# An antibody Fv against a MaoC-like domain-containing protein

The surface covered by this antibody was a compact stretch of helix and loop on a MaoC-like domain-containing protein from Alcaligenaceae. Acidic side chains lay there alongside phenylalanines, prolines and other nonpolar residues.

Target sequence: MRNTMTQRLEEVSMRVTQADIDIYAELTDDFNPLHVDPAFAATTPMGGTIAHGTLSVNLIWQSLARSLGAAALARIDLDIRFLKPLFAGGAITAGGQPDAAEPDRYEVWVKGADGATLIAGHARLAPITD

Starting design: VH: QVQLQESGPGLVKPSETLSLTCTVSGFISSDDQFHWVRQAPGKGLEWLGVIFYPGYTKYNTPFTSRLTISVDTSKNQFSLKLSSVTAADTAVYYCARSHNGRIDHWGQGTLVTVSS VL: EIVLTQSPDFQSVTPKEKVTITCRASQSIKKRLHWYQQKPDQSPKLLIKHRSTLLSGIPSRFSGSGSGTDFTLTINSLEAEDAATYYCQQNLRLPYTFGQGTKLEIK

Predicted complex (target, then binder):
Amino acid sequence: MRNTMTQRLEEVSMRVTQADIDIYAELTDDFNPLHVDPAFAATTPMGGTIAHGTLSVNLIWQSLARSLGAAALARIDLDIRFLKPLFAGGAITAGGQPDAAEPDRYEVWVKGADGATLIAGHARLAPITD
Amino acid sequence: QVQLQESGPGLVKPSETLSLTCTVSGFISSDDQFHWVRQAPGKGLEWLGVIFYPGYTKYNTPFTSRLTISVDTSKNQFSLKLSSVTAADTAVYYCARSHNGRIDHWGQGTLVTVSS
Amino acid sequence: EIVLTQSPDFQSVTPKEKVTITCRASQSIKKRLHWYQQKPDQSPKLLIKHRSTLLSGIPSRFSGSGSGTDFTLTINSLEAEDAATYYCQQNLRLPYTFGQGTKLEIK
Repeated sequence: MRNTMTQRLEEVSMRVTQADIDIYAELTDDFNPLHVDPAFAATTPMGGTIAHGTLSVNLIWQSLARSLGAAALARIDLDIRFLKPLFAGGAITAGGQPDAAEPDRYEVWVKGADGATLIAGHARLAPITD
Repeated sequence: QVQLQESGPGLVKPSETLSLTCTVSGFISSDDQFHWVRQAPGKGLEWLGVIFYPGYTKYNTPFTSRLTISVDTSKNQFSLKLSSVTAADTAVYYCARSHNGRIDHWGQGTLVTVSS
Repeated sequence: EIVLTQSPDFQSVTPKEKVTITCRASQSIKKRLHWYQQKPDQSPKLLIKHRSTLLSGIPSRFSGSGSGTDFTLTINSLEAEDAATYYCQQNLRLPYTFGQGTKLEIK
């Protein structure tokens, strides 16, 4: 099951609230006011607080772990791009599928509730050596 | 390893503009925030303001009309301009770096005296 | 603006004694309070981050506690080298602010 590269990854979803962002800031020691200061964030072009990018990337890792097993994560090289911010209160879903052109990797993504892609990239699984 | 060094005139005449530069050595990322903090002789620390990537600024309320903080990323420098100075602006001026508003690196400080 | 008020302003202390410095915020700052040590003619040095986490190389005699509006810095057995001015700082909301400072001197 975990050795087949022909199945879509198990999706992982989360609604990310300001409270979740504040907890993540404590965990990561990243209190950038764009994440944790709504009054300041409202004065910037963002217009509101945004989640830490790594919060969303963690959902890709969870999707990979559920689909391939936690031991496989040590063999994964993740190469992703951040395309759009996640505003506080937004819902996201991480997932992926086998890359049609490359047998040793998945396409991976994080998408918002409206289907917009926030993060896109690839997860390459290194072969197990005998 | 980040190092910060303040430079600029040590003496400024009243009503003129105080101008300082901070040169940053070492790695700089978009996550870095750069602050100016001052300390009048025998007094406590006073936070003046901060500049964020890509150029967002916030100034302490008493200074909003007189203070400008700017950055020159090509030279790894950020600067302070404080207009219309008086003797009350005599202080040691520190430049500083934070990751997220908790200052973890301080320059050596430079004394600026406002006197005629 | 969040005002931080330290107590005491000044204290003369004997080596090996326990020293307690307080910082009170005008409104809740949760755990986003940091402590700095400044020795004479030196730049400030970050001592404790996020209320209670000691930075690497800081002696274990230093500790921090509190949350919300009331915070404490404790030096459990004062050493002569701890004579300095101590500042609290909040980074919950801009503008960031410092306490007025607490100066410790050795008797």

All structures and outcomes were computed rather than measured, so every statement about binding is a prediction. Binder residues are labelled VH or VL and numbered sequentially along each chain; unlabelled residues belong to the target. Each variant was made from, and compared with, the best design up to that point, called the working design.

## CDR-L3 and the target from Pro33 to Phe40

The first replacement, VL Leu94 to Tyr, pushed predicted binding downward. The leucine had rested against Pro33 and Phe40, with its backbone hydrogen-bonded to Asp37. The variant could not be placed reliably on the target, so the cause was uncertain, although a polar hydroxyl may have suited that nonpolar patch poorly.

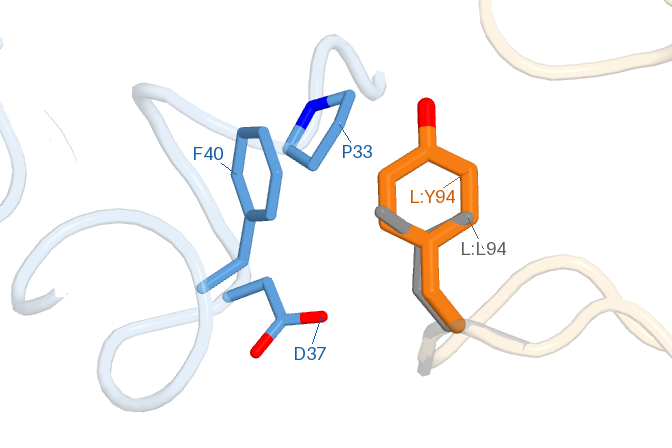
VL Leu94 to Tyr is overlaid on the earlier design's pose, with the old side chain gray, the new one orange, and target Pro33, Asp37 and Phe40 blue. The close-ups each come from a single predicted structure, whose polar contacts are dashed; the text counts only contacts that most of the models share.

According to the structural model, VL Arg93 to Glu decreased binding. The arginine had hydrogen-bonded to the backbone of Val36 and lain against Asp37. No dependable pose emerged, but glutamate would plausibly have given up the hydrogen-bond donor and set one negative charge beside another.

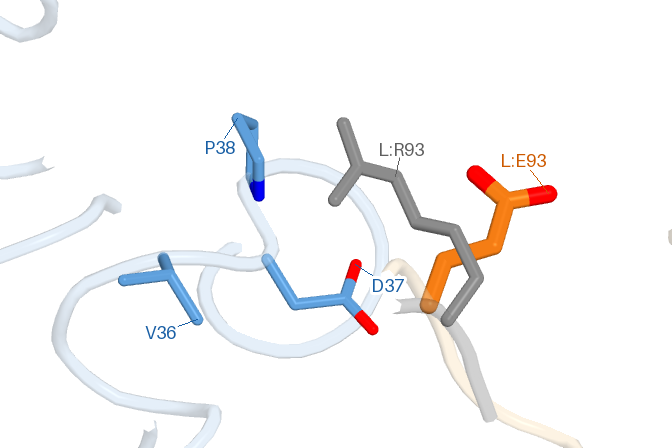
VL Arg93 to Glu is shown with target Val36, Asp37 and Pro38.

Given VL Tyr96 to Leu, predicted binding dropped. The tyrosine had only grazed Pro33, and the variant's placement was uncertain, so the contacts did not explain the loss.

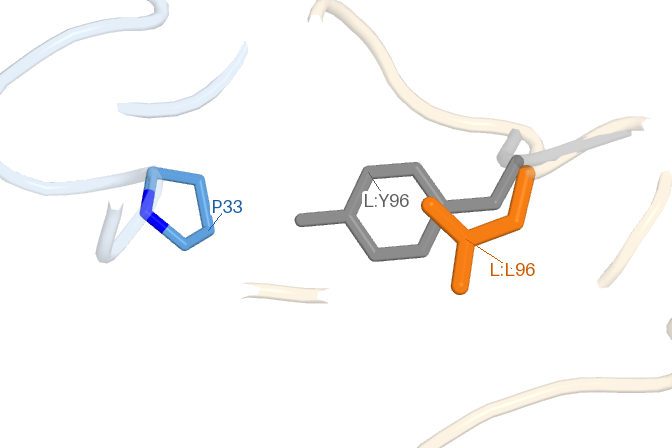
VL Tyr96 to Leu is overlaid on the earlier pose beside target Pro33.

A polar replacement at the same position, VL Tyr96 to Asn, also moved computed binding downward and left the pose unresolved. Since neither smaller residue could stand in for it, the ring may have supported the shape of the binding site. The starting sequence remained the working design.

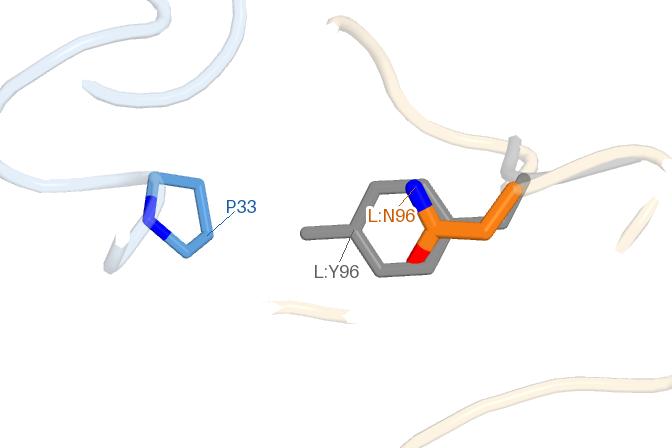
VL Tyr96 to Asn is overlaid on the earlier pose beside target Pro33.

## CDR-H3, CDR-L3 and CDR-H1 around the Phe31 loop

In the model, VH Asn100 to Arg together with VL Leu94 to Phe greatly increased binding. In CDR-H3, the asparagine had simply leaned on Phe31. The arginine hydrogen-bonded to the backbone of Thr28 and lay along Asp29 and Asp30, while its own backbone bonded to that of Phe31. A long, positive side chain plausibly suited this acidic stretch. VL Phe94 covered Pro33 and Phe40 as leucine had, though without the backbone bond to Asp37.

Elsewhere, VH Arg102 gained a hydrogen bond to the Asp29 backbone and VL His50 gained one to Glu26, while VL Arg93 lost its bond to Val36. Neither replacement could be credited alone, and both entered the working design.

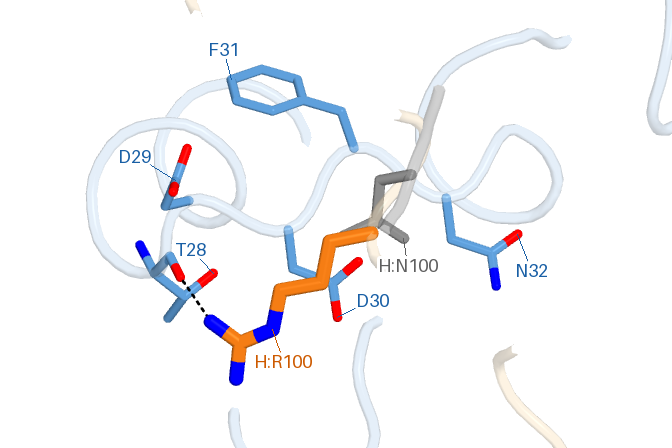
VH Asn100 to Arg is shown with target Thr28, Asp29, Asp30, Phe31 and Asn32.

With VH Asp31 to Asn, in CDR-H1, predicted binding rose. The aspartate had scarcely reached Asn32, whereas the asparagine hydrogen-bonded to both Asp30 and Asn32. An amide of nearly the same size probably helped by supplying a donor and removing a negative charge near Asp30. This replacement was carried forward.

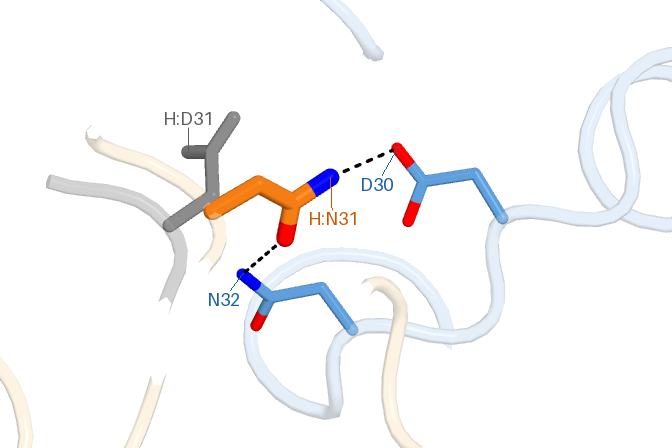
VH Asp31 to Asn is shown with target Asp30 and Asn32.

## The contacts around Phe31 and Phe40

VL Arg32 to Lys, in CDR-L1, pushed expected binding sharply downward. Both side chains lay against Phe31, but the hydrogen bond from VL His50 to Glu26 disappeared. Charge alone was apparently insufficient: arginine's flat guanidinium group may have fitted the aromatic ring better and helped position its neighbours. The arginine stayed.

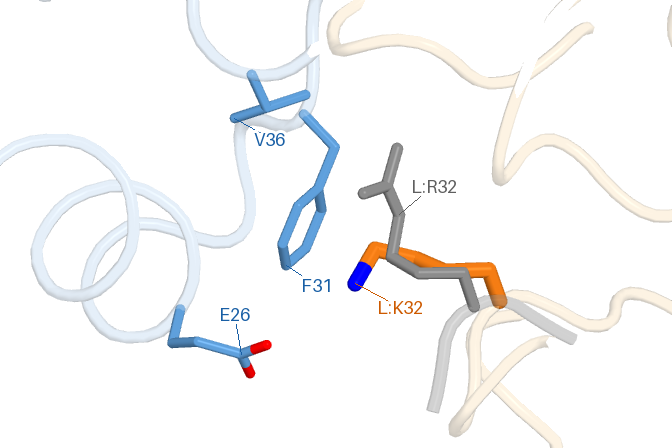
VL Arg32 to Lys is shown with target Glu26, Phe31 and Val36.

According to the model, VH Phe52 to Arg, in CDR-H2, greatly decreased binding. The phenylalanine had nestled among Pro33, Leu34 and Phe40, of which arginine kept only Leu34. VH Asn31 also lost its bonds to Asp30 and Asn32. New contacts from VH Gln33 to Asn32 and Pro33, and a backbone bond from VL Phe94 to Asp37, did not compensate. This nonpolar patch seemed to favor a ring over a charged chain.

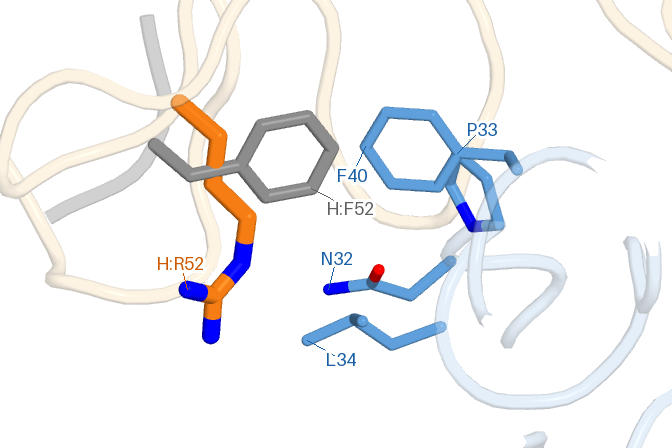
VH Phe52 to Arg is shown with target Asn32, Pro33, Leu34 and Phe40.

Given VH Phe52 to Asn together with VH Arg102 to Asn, predicted binding dropped steeply. VH Asn52 only brushed Phe40, and in CDR-H3 the salt bridge to Asp29 gave way to a marginal contact from VH Asn102. VH Arg100 gained a salt bridge to Asp30 but lost its bond to Thr28, while VH Gln33 met Pro33 and the VL Phe94 backbone bonded to Asp37. Lost packing and lost charge pairing could each have contributed, and neither replacement was kept.

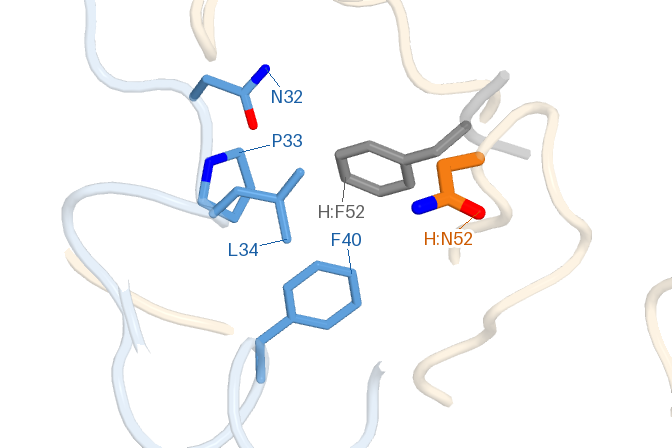
VH Phe52 to Asn is shown with target Asn32, Pro33, Leu34 and Phe40.

## CDR-H3 along Thr28 to Phe31

VH Arg100 to Lys basically moved predicted binding nowhere. Lysine preserved the packing against Asp30 and the backbone bond with Phe31, but not the hydrogen bond to Thr28. That bond therefore seemed dispensable as long as the side chain remained long and positive. The working design kept arginine.

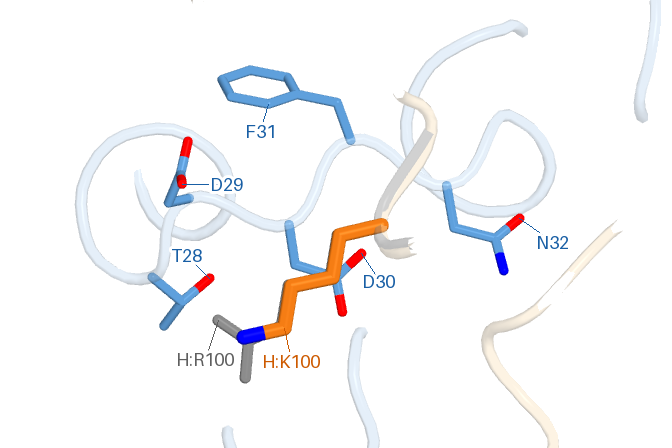
VH Arg100 to Lys is shown with the target stretch from Thr28 to Asn32.

The model indicated that VH Arg100 to Val greatly decreased binding. No trustworthy pose showed what became of the contacts with Thr28, Asp30 and Phe31. Short, uncharged and branched near the backbone, valine probably lacked the reach and charge that arginine and lysine shared, and it was set aside.

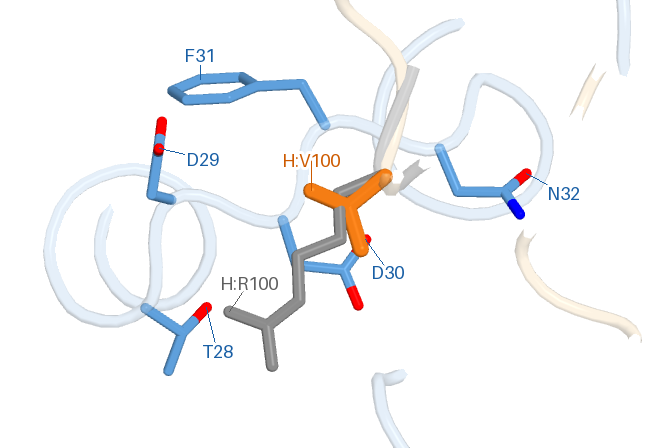
VH Arg100 to Val is shown with the target stretch from Thr28 to Asn32.

## The rim, CDR-H2 and the partners of Asp29

With VH Tyr53 to Arg, in CDR-H2, computed binding rose. Neither residue made a lasting contact with the target, so the contacts offered no explanation. Longer-range attraction to the acidic surface was one possibility. The replacement joined the working design.

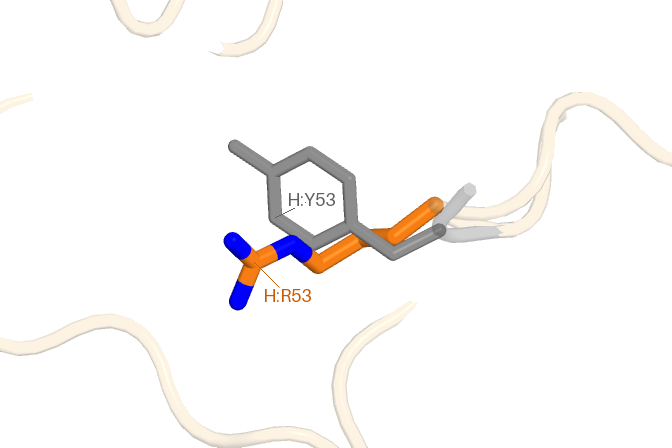
VH Tyr53 to Arg is shown with no target residue near enough to draw.

VH Gly101 to Leu, combined with VL Lys49 to Arg, drove predicted binding far downward. The CDR-H3 glycine had lightly touched Phe31, Asn32 and Pro33, and the framework lysine had formed a salt bridge with Asp29. The variant had no reliable placement. Leucine may have crowded the target loop, or arginine may have disturbed the charge pair; the effects could not be separated, and both replacements were dropped.

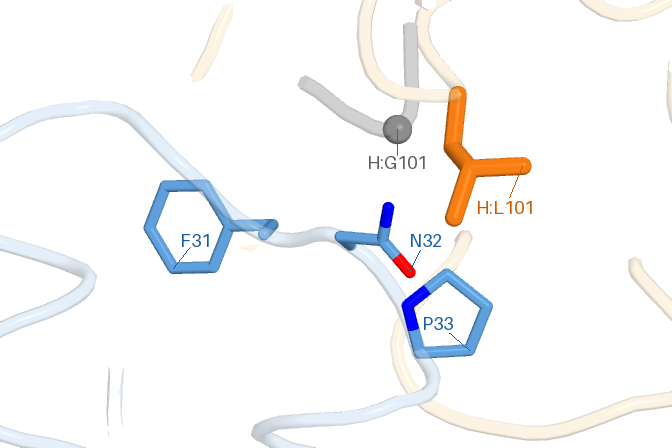
VH Gly101 to Leu is shown with target Phe31, Asn32 and Pro33.

According to the structural model, VH Pro54 to Glu left binding essentially unaffected. This CDR-H2 proline had no consistent target contact, and glutamate merely skimmed Leu34, which suggested a peripheral position. Proline was retained.

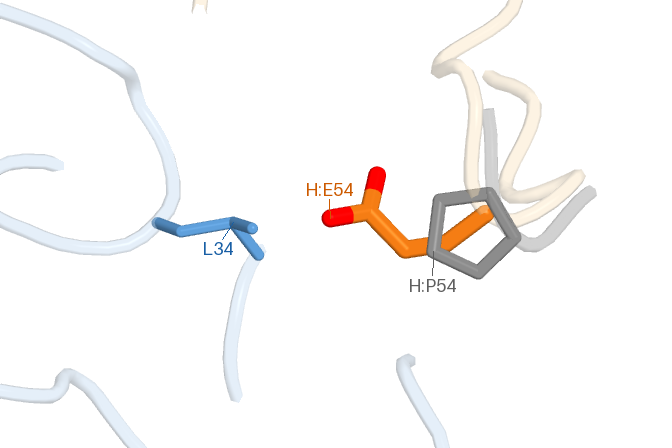
VH Pro54 to Glu is shown with target Leu34.

Given VL Arg51 to Ser, in CDR-L2, expected binding stayed about level. Neither side chain engaged the target steadily, so not every positive charge on the binder appeared to matter. The working design was unchanged.

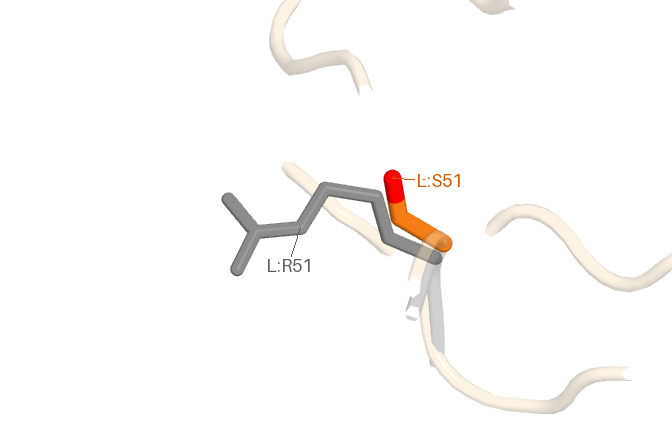
VL Arg51 to Ser is shown with no target residue near enough to draw.

Pairing VH Phe52 to Arg with VH Arg102 to Lys sent modelled binding sharply downward. The original residues had supplied packing against Pro33, Leu34 and Phe40 and a salt bridge to Asp29; the variant yielded no convincing pose. VH Arg52 had already caused a large predicted loss alone, so little could be learned about the lysine. Neither was adopted.

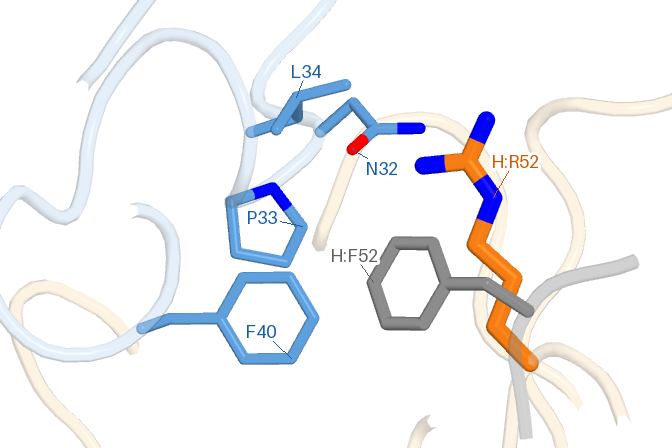
VH Phe52 to Arg is shown with target Asn32, Pro33, Leu34 and Phe40.

In the model, VH Arg102 to Trp decreased binding. Tryptophan lay against Asp29 but could not form the salt bridge. VL His50 switched its hydrogen bond from Glu26 to Asp29, and VL Lys31 gained a salt bridge to Glu26. These adjustments apparently fell short of replacing the charge pair, and arginine stayed.

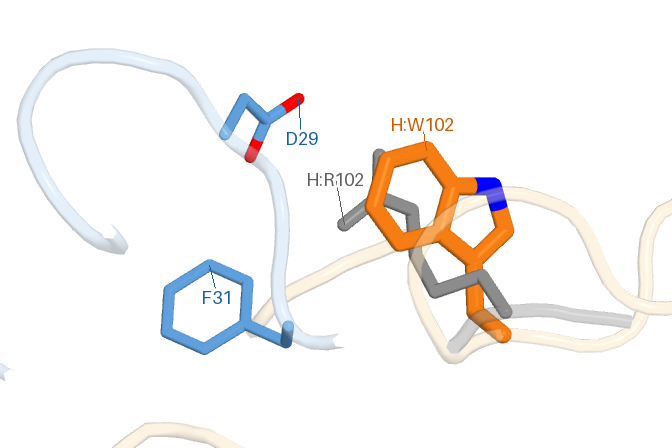
VH Arg102 to Trp is shown with target Asp29 and Phe31.

## The whole interface

The best design overall carried VH Asp31 to Asn, VH Tyr53 to Arg, VH Asn100 to Arg and VL Leu94 to Phe. It was predicted to bind far better than the start. In its confidently modelled interface, VL Arg93 bonded to the Val36 backbone and formed a salt bridge with Asp37, which also bonded to the VL Phe94 backbone.

Final design: VH: QVQLQESGPGLVKPSETLSLTCTVSGFISSNDQFHWVRQAPGKGLEWLGVIFRPGYTKYNTPFTSRLTISVDTSKNQFSLKLSSVTAADTAVYYCARSHRGRIDHWGQGTLVTVSS VL: EIVLTQSPDFQSVTPKEKVTITCRASQSIKKRLHWYQQKPDQSPKLLIKHRSTLLSGIPSRFSGSGSGTDFTLTINSLEAEDAATYYCQQNLRFPYTFGQGTKLEIK

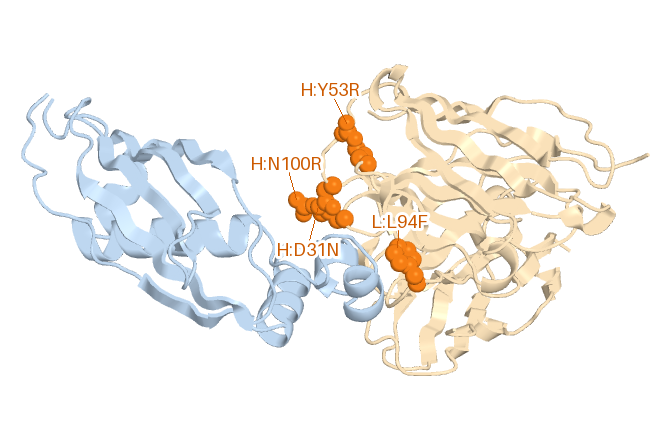
The whole final complex is shown with the target pale blue, the binder pale orange, and side chains that differ from the start as orange spheres.

Along the target's acidic residues, the predictions favored positive charges and hydrogen-bond donors: Arg or Lys at VH 100 beside Asp30, Asn at VH 31 for Asp30 and Asn32, Arg at VH 102 for Asp29, and Arg at VL 93 for Asp37. VL Lys49 and VL His50 added bonds to Asp29 and Glu26, respectively, though neither was varied alone. Arg at VH 53 was favored without any steady contact.

On the nonpolar surface, they favored Phe at VH 52 against Pro33, Leu34 and Phe40, a nonpolar side chain such as Phe at VL 94, and Arg at VL 32 against Phe31, with Tyr retained at VL 96. They argued against acidic side chains at VH 31 or VL 93, polar or charged ones at VH 52, Tyr at VL 94, Val at VH 100, Trp at VH 102, and even the conservative change to Lys at VL 32.